Nanobody design against a bacterial molybdopterin-binding oxidoreductase domain

This site asked a binder to satisfy two kinds of chemistry at once. Loops rich in proline and small residues offered exposed backbone and nonpolar surface, and a helix offered aromatic rings, but scattered among them were charged aspartates and arginines, which are costly to bury without a partner. The target was a bacterial oxidoreductase molybdopterin-binding domain-containing protein, possibly just one domain of it. The structures and binding effects described here were all computed, so they are plausible guesses rather than measurements.

Target sequence: MKEIISPINFREDRLPPGQHWVDKLIVLDIAGPPPVDLSRYRFRIFGEVEEPAVLLWDDILDLEKVKLTADFHCVTRWSAKDVQWEGFHVNEIKKLVKINHDVKAVMIHSLDGYTTNIPIEYFFDEDVIFAYKLFGKPLPADHGFPLRLVVPKLYAWKSAKFVSGVEFLKEDIPGFWEQRGYHMRGEPWKEERYS

Starting nanobody (VHH): ELQLVESGGGLVQAGGSLTVSCAASGDISNIRFMGWSRQAPGKERELVAEIFKGGKLFYADTVKGRFTISRDNAKNTLYLQMNSLKPEDTAMYYCAALKLEDGYGAEYHWGQGTQVTVSG

In silico complex, binder last:
């Protein structure tokens, strides 16, 4: 199993401005986890791709597994050290669909209707994975069961819980929190919290 | 099958108050949140206020301190109390709900809108 340690863990300024370390992940929910039936689960890859794809849960589990160790930074000023995830790397998507060359961003879609936009260069990065395990155990509902995107270089709202799909976009357009005053990118070392 | 019907719009003087209502009927199951958006002539629709299933609230900066969103769960009715109204608040006000759909996923449902006009 491939192991990745995010390069953000090796930054000289490891703790981003305005953050403090905490001992474990804090749960911040607007409406709580949606109900999940894995037998009905669909992971959709669509938008600016030649042939859209749909993966069932068993297809997700058949993808090449990866472990990721990365710090986790929340816009509400807390950070957790060395969080351990297991899942599949975002580059598995490139094996499944042909992505159009003029794509600038993705929209991440979630089972509860949540969305977030991510610039394509922040999405296709060495340390970005879709995770179904946290600290060696199945992902808890409060932390995004069944599947969570993990984007260590961006604030935690970009690490969408309950992921159901990836939409490839010609233009970077705002997702849920970005429409509600959050920064379009969310880079912690630039303190990109709000717009 | 979820139906949202707004009411209570009208003409009001600047500085005045108005409450708009949104009655939800039909399949009201699995609503994650409800809210109000508005659209002025020639402008994009903008988010005004939301109330989430867990009770958390959101308000756009342009209405904070003047508008209050609330819900009566027994009547399945969403309210927007608008105080200290300004001419800039003139718009069609739309009720919206985000509902989880069978087989996973979510969909927005919209009402027909109710017109609020602020004069003076």
């Amino acid at each position: 199993m491939k192991e990745i340690i995010s390069p953000i863990n090796f930054r000289e300024d490891r703790l981003p401005p305005g953050q403090h370390w905490v001992d474990k992940l804090i749960v911040l929910d607007i409406a709580g986890p949606p109900p999940v039936d894995l037998s009905r689960y669909r992971f959709r890859i669509f938008g600016e791709v030649e042939e859209p794809a749909v993966l069932l849960w068993d297809d997700i589990l058949d993808l090449e597994k990866v472990k990721l160790t990365a710090d986790f930074h929340c816009v509400t000023r807390w950070s957790a050290k060395d969080v351990q995830w297991e899942g599949f790397h975002v580059n598995e998507i490139k094996k499944l669909v042909k992505i159009n060359h003029d794509v600038k961003a993705v929209m991440i879609h979630s089972l509860d209707g949540y969305t977030t936009n991510i610039p394509i260069e922040y999405f296709f990065d060495e340390d970005v994975i879709f995770a179904y395990k946290l600290f060696g155990k199945p992902l808890p509902a409060d932390h995004g069961f069944p599947l969570r995107l993990v984007v260590p270089k961006l604030y935690a709202w970009k690490s969408a819980k309950f992921v159901s799909g990836v939409e490839f976009l010609k233009e970077d357009i705002p997702g849920f929190w970005e429409q509600r005053g959050y920064h379009m990118r969310g880079e912690p070392w630039k303190e990109e919290r709000y717009s | 099958e979820l139906q949202l019907v707004e009411s209570g719009g009208g003409l009001v003087q600047a500085g005045g108050s108005l409450t708009v209502s949104c009655a939800a009927s039909g399949d009201i199951s699995n609503i994650r949140f409800m809210g109000w958006s508005r659209q002025a002539p020639g402008k994009e629709r903008e988010l005004v206020a939301e109330i989430f299933k867990g009770g958390k609230l959101f308000y756009a900066d342009t209405v904070k301190g003047r508008f209050t969103i609330s819900r009566d769960n027994a009547k399945n009715t969403l309210y927007l109390q608008m105080n200290s109204l300004k001419p800039e608040d003139t718009a069609m006000y739309y009720c919206a709900a985000l509902k989880l759909e069978d087989g996973y996923g979510a969909e927005y449902h919209w009402g027909q809108g109710t017109q609020v006009t602020v004069s003076g």

Residues are numbered sequentially along each chain, not by an antibody scheme. In the starting model, the binder's CDR1 residue Arg32 formed a salt bridge with target Asp112, lay against Ala31 and hydrogen-bonded to the backbone of Gly32. Binder Phe33 and Phe52 met target Phe176, with Phe52 also reaching Ile30. Target Arg180 paired with binder Glu50 and was flanked by binder Leu47 and Phe58. From CDR3, Leu98 touched target Gly113, Leu100 touched target Asp112, and Tyr104 rested on target Arg40 and Leu111.

The predicted effect of G105L was weaker binding than in the starting design, which remained the parent, meaning the best design so far and the basis for the next mutant. Gly105 in CDR3 had only grazed target Leu111, and leucine found no lasting contact. The loop may have needed glycine's small size or backbone freedom.

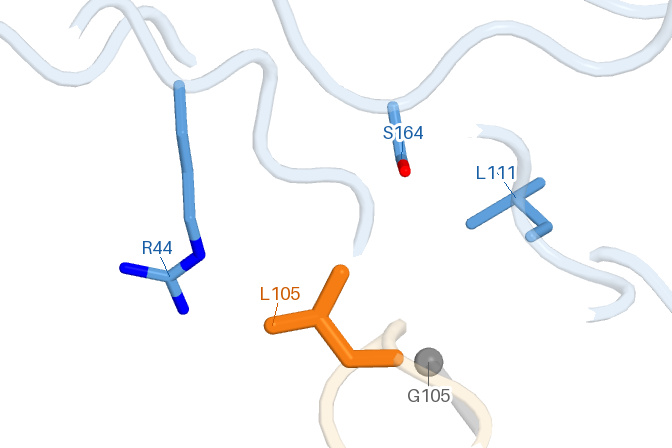
G105L is shown with the old residue in gray, the new side chain in orange, and target Arg44, Leu111 and Ser164 in blue. Throughout, dashed lines are the polar contacts of just the one model drawn; a bond that most other predictions lack is treated as absent in the text.

L100V probably left the binder attached less tightly, according to the model, and was dropped. Leucine and valine at this CDR3 position both lay against target Asp112, so the contacts did not explain the loss. Valine is shorter and branches nearer the backbone, which may have made for a poorer fit.

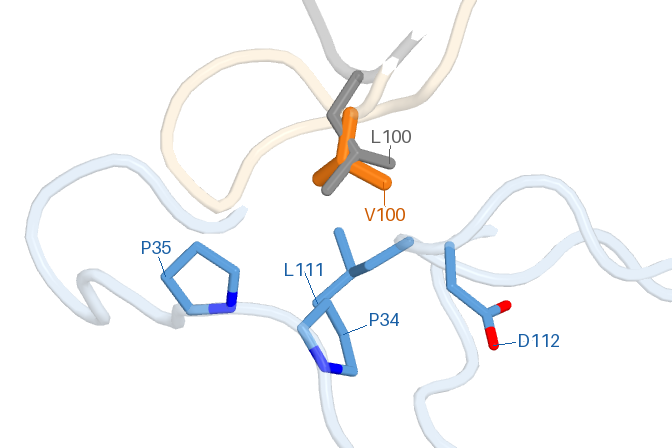
L100V is shown with target Pro34, Pro35, Leu111 and Asp112.

Computed against the parent, E50F/K56Y was strongly negative for binding. In CDR2, Glu50 had formed the salt bridge with target Arg180, while Lys56 had brushed target Asp29 and Ile30. The mutant could not be placed reliably on the target. Depriving Arg180 of its counter-charge was a plausible cause, although the two edits were not separated.

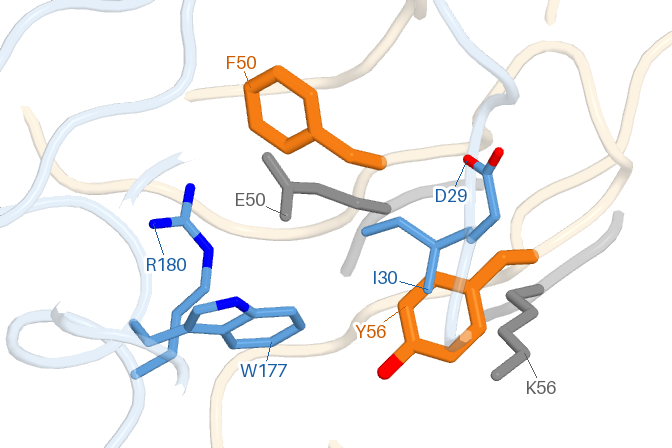
E50F/K56Y is shown with target Asp29, Ile30, Trp177 and Arg180.

The K56F/D102N mutant was predicted to bind the target better, and it became the parent. Where Lys56 had made only glancing contact, Phe56 settled against target Ile30 and Trp177, a nonpolar pair well suited to an aromatic ring. CDR3 position 102 had no consistent contact as either aspartate or asparagine. The new packing offered a visible explanation, but removing a negative charge could also have mattered.

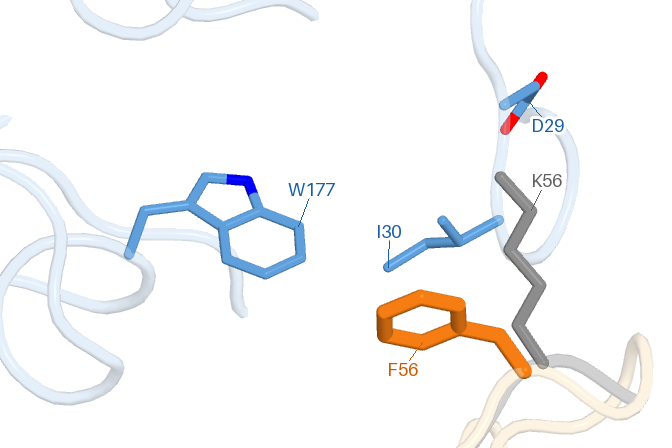
K56F is shown with target Asp29, Ile30 and Trp177.

After F33V/E50Y, the binder was expected to hold the target far more loosely than the parent did. The edits removed both the ring that met target Phe176 and the carboxylate that paired with target Arg180, and no trustworthy arrangement of the complex emerged. Again an aromatic residue at position 50 accompanied a severe loss, and again a second edit shared the suspicion.

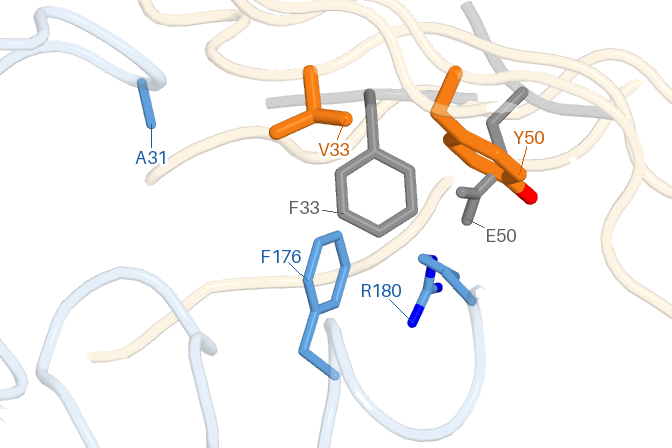
F33V/E50Y is shown with target Ala31, Phe176 and Arg180.

The E50D mutant bound about as strongly as the parent in the prediction, and Glu50 was retained. Aspartate, though a methylene shorter, still formed the salt bridge with target Arg180. Set beside the aromatic replacements, this suggested that the charge mattered more than the exact reach of the side chain.

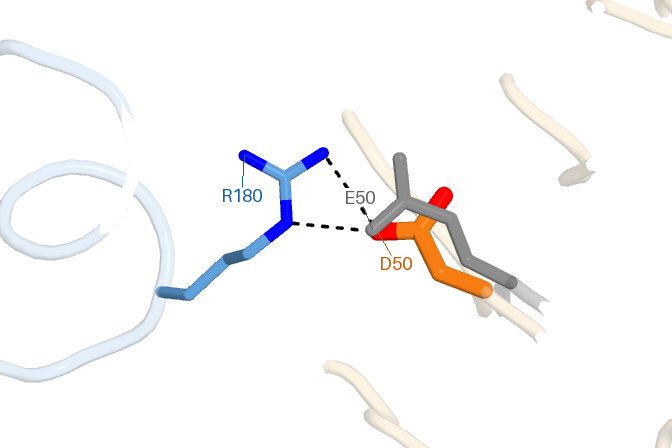
E50D is shown with target Arg180.

The expected effect of F33Y/L100V was to weaken binding, and neither edit was kept. Tyr33 met target Phe176 as phenylalanine had. In this parent, Leu100 reached target Pro34 as well as Asp112, whereas valine retained only Asp112. Since L100V had already been unfavorable alone, the result said little about the added hydroxyl at position 33.

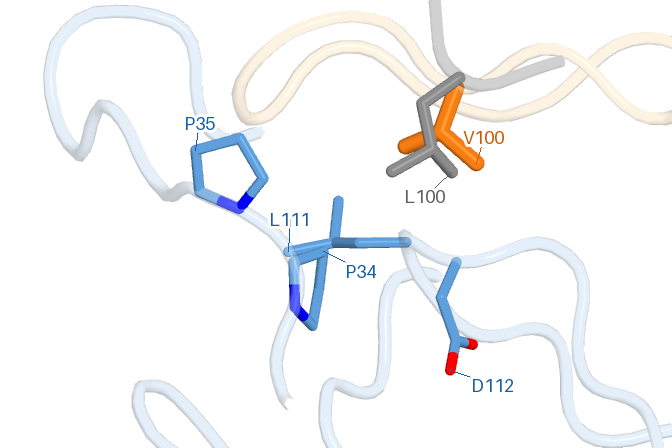
L100V is shown beside target Pro34, Pro35, Leu111 and Asp112.

R32F left the modelled binder holding the target far less tightly. Arg32 had combined packing against target Ala31 and Asp112, a hydrogen bond to the Gly32 backbone and a salt bridge with Asp112. With phenylalanine, the binder's position became uncertain. A phenyl ring supplies neither positive charge nor hydrogen-bond donors, so this single edit pointed to Arg32 as a polar anchor between two target loops.

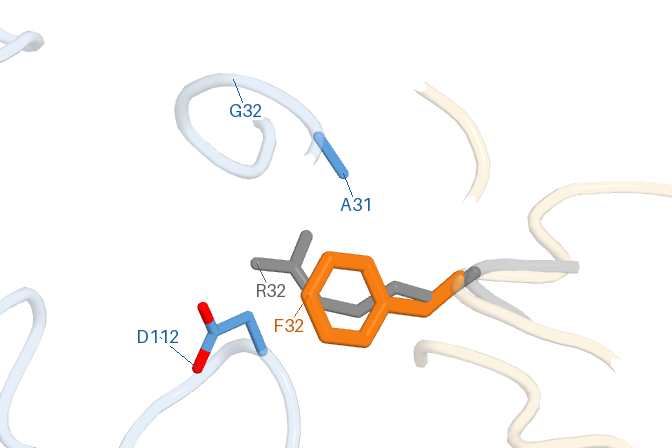
R32F is shown with target Ala31, Gly32 and Asp112.

Compared with the parent, G54Y/L98P was computed to be negative for binding and was set aside. Gly54 in CDR2 had scarcely reached target Ile30, while tyrosine spread across Asp29, Ile30, Ala31 and Gly32. In CDR3, proline lost the light contact that Leu98 had made with target Asp112 and Gly113. Proline also restricts the backbone and removes an amide hydrogen, so a disturbed CDR3 may have outweighed any benefit from the tyrosine.

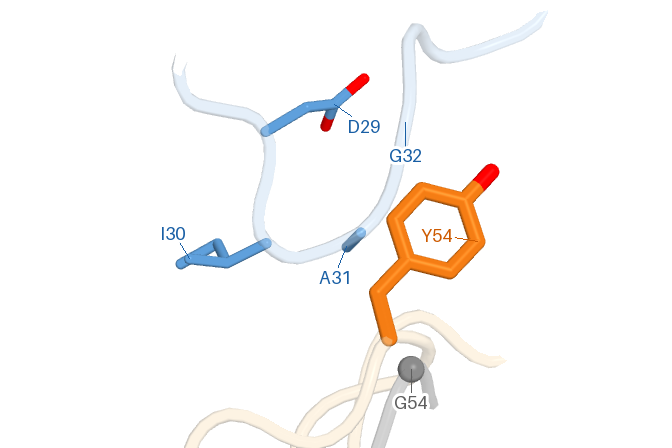
G54Y is shown with target Asp29, Ile30, Ala31 and Gly32.

The L100V mutant, now made alone on the parent carrying K56F/D102N, was again predicted to bind worse. Valine stayed against target Asp112 but gave up Pro34, and a new contact between binder Asn102 and target Pro35 did not make up the difference. Leucine's extra reach appeared useful, and this edit could by itself have accounted for the loss with F33Y/L100V.

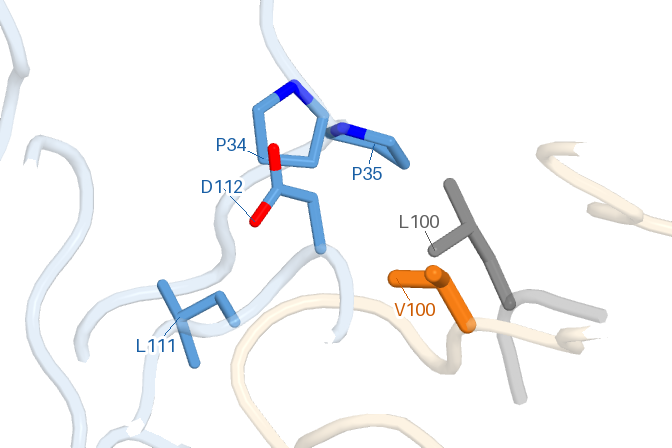
L100V is shown among target Pro34, Pro35, Leu111 and Asp112.

After F52M/G105M, the binder's predicted grip was far looser than the parent's. Met52 in CDR2 still touched target Ile30 and Phe176, and Met105 reached target His109 in place of glycine's faint contact with Leu111. These contacts did not account for so large a drop. A flexible chain may have replaced the flat Phe52 ring poorly, or CDR3 may have resisted bulk at position 105, as it seemed to with leucine.

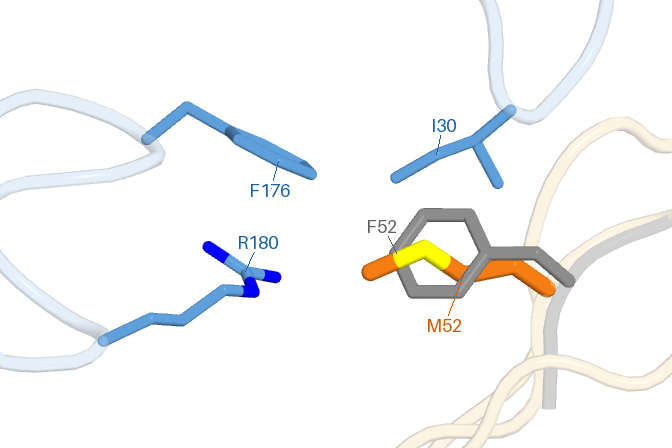
F52M is shown with target Ile30, Phe176 and Arg180.

The G54Y/E107A mutant was computed to bind more strongly, and both edits were carried forward. Tyr54 again covered the target loop from Asp29 to Gly32, this time adding a main-chain hydrogen bond to the backbone of Ile30, and neighboring binder Lys53 came to rest on target Ala31. CDR3 position 107 made no persistent contact before or after, although losing its charge may have helped indirectly. The contrast with G54Y/L98P suggested that proline had been the liability in that pair.

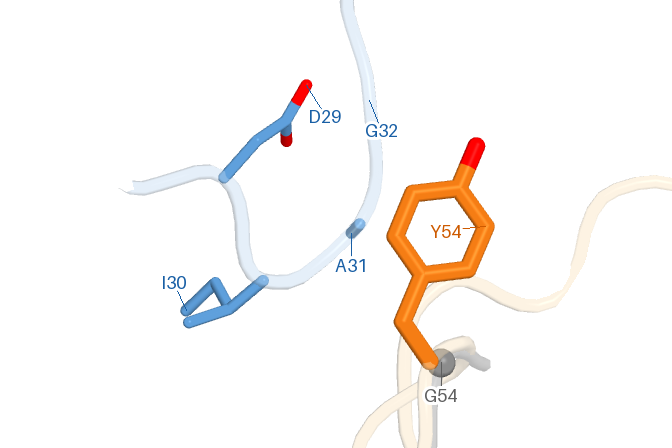
G54Y is shown beside target Asp29, Ile30, Ala31 and Gly32.

The modelled effect of G105I/Y108D was weaker binding than in the new parent. Both CDR3 positions lost faint contacts, Gly105 with target Leu111 and Tyr108 with target Phe176 and Arg180. Binder Tyr104 picked up target Asp37, but Arg32 lost a hydrogen bond that it made to the target's Asp112 backbone in the parent. These shifts hinted at a wider rearrangement. Every larger residue at position 105 had accompanied a loss, though only G105L had isolated the effect.

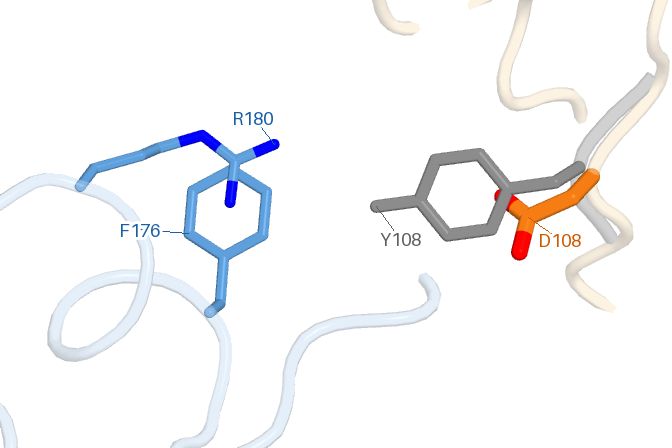
Y108D is shown with target Phe176 and Arg180.

Y54V/Y104E probably left the binder less tightly bound, by the model's estimate, and the parent stood. Val54 kept only target Ile30 from the stretch that tyrosine had covered, and the backbone hydrogen bond disappeared. Tyr104 had been lying against target Tyr41 and Leu111, whereas glutamate merely skimmed Arg40 despite their opposite charges. Binder Arg32 again lost its bond to the target's Asp112 backbone. Losing either broad ring could have explained the result.

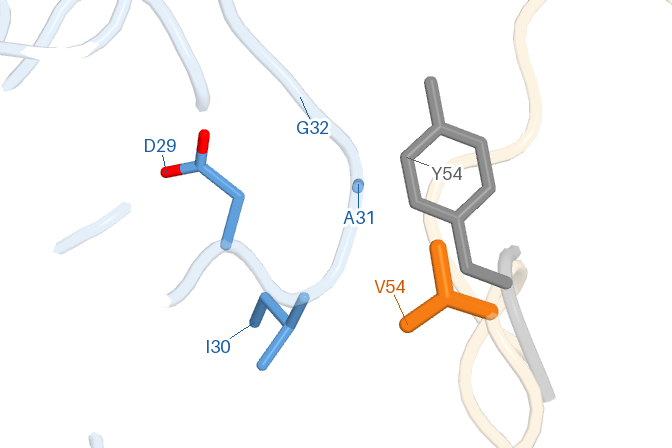
Y54V is shown with target Asp29, Ile30, Ala31 and Gly32.

Computed against the parent, K53Y/Y104S was sharply negative for binding. Tyr53 in CDR2 touched target Ala31 as lysine had, but Ser104 lost the tyrosine's contacts with target Tyr41 and Leu111. Binder Arg32 also let go of target Asp112, losing its packing, backbone hydrogen bond and salt bridge there. Tyr104 may have helped seat the binder so that Arg32 could engage, although a disturbance from Tyr53 could not be excluded.

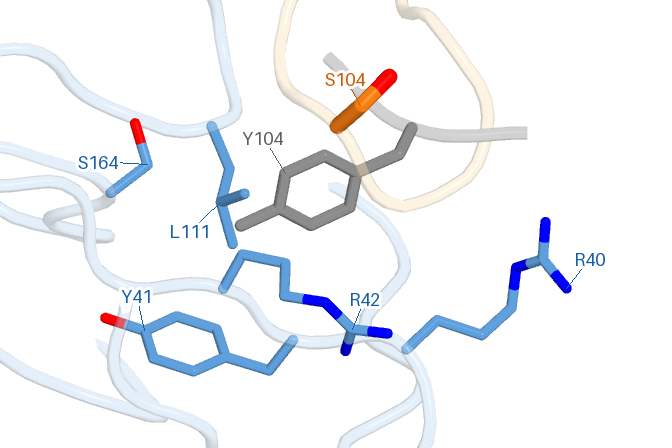
Y104S is shown with target Arg40, Tyr41, Arg42, Leu111 and Ser164.

The F33L mutant was predicted to bind the target better, and it replaced the parent. Leucine at this CDR1 position met target Phe176 just as phenylalanine had, so the contacts alone did not explain the gain. An aromatic ring was evidently unnecessary here, and the smaller nonpolar side chain may have fitted more comfortably. That did not establish that smaller was always better, since valine had been tried only alongside E50Y, in a mutant that fared far worse.

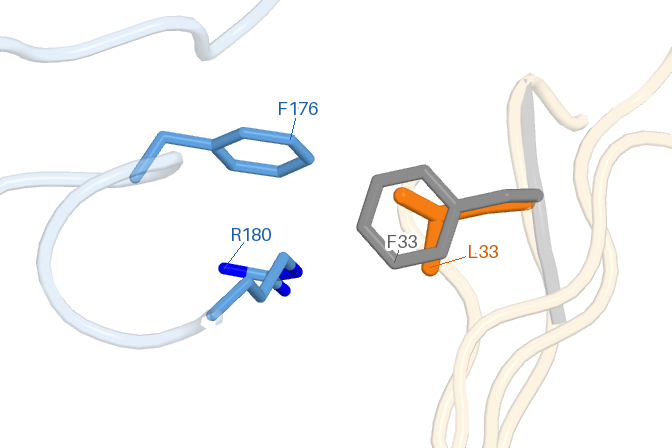
F33L is shown with target Phe176 and Arg180.

This last mutant was the best design overall. It carried F33L/G54Y/K56F/D102N/E107A, had a confidently modelled interface and was predicted to bind far better than the starting nanobody.

Final sequence: ELQLVESGGGLVQAGGSLTVSCAASGDISNIRLMGWSRQAPGKERELVAEIFKYGFLFYADTVKGRFTISRDNAKNTLYLQMNSLKPEDTAMYYCAALKLENGYGAAYHWGQGTQVTVSG

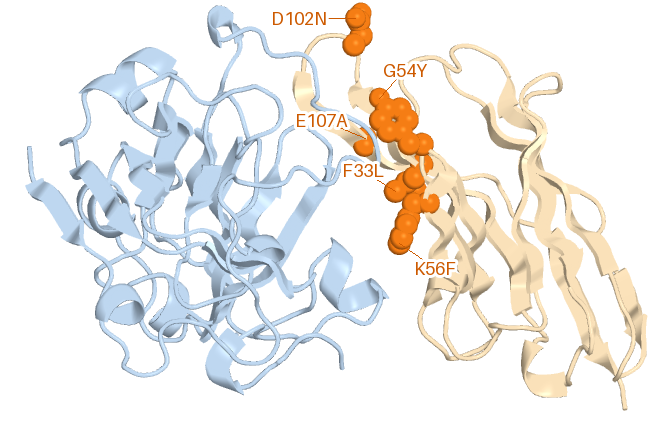
The whole final complex is shown with the target in pale blue, the binder in pale orange and the side chains that differ from the start as orange spheres.

The predictions favored a binder with two charged anchors set among nonpolar contacts. One was Arg32, which in the final model paired with target Asp112 and hydrogen-bonded to the backbones of Gly32 and Asp112. The other was an acid at binder position 50, either glutamate or aspartate, facing target Arg180 with binder Leu47 and Phe58 alongside.

Around target Ile30, Phe176 and Trp177, the favored binder had leucine at 33 and phenylalanines at 52 and 56, with Tyr54 lying along the target loop from Asp29 to Gly32. Phe56 and Tyr54 each arrived together with the removal of a CDR3 acid, so their individual shares remained unknown. In CDR3, the predictions preferred leucine to valine at 100, against target Pro34 and Asp112, and glycine at 105. They also favored keeping Tyr104, which finally spanned target Arg40, Tyr41, Arg42 and Leu111 and hydrogen-bonded to the Arg42 backbone, while the main chain of binder Ala106 bonded to that of target Leu111.

The clearest things to avoid, each tested alone, were phenylalanine at 32, valine at 100 and leucine at 105. On the weaker evidence of paired edits, the predictions also disfavored aromatic residues at 50, methionine at 52, proline at 98, other bulky residues at 105, and smaller replacements for the tyrosines at 54 and 104.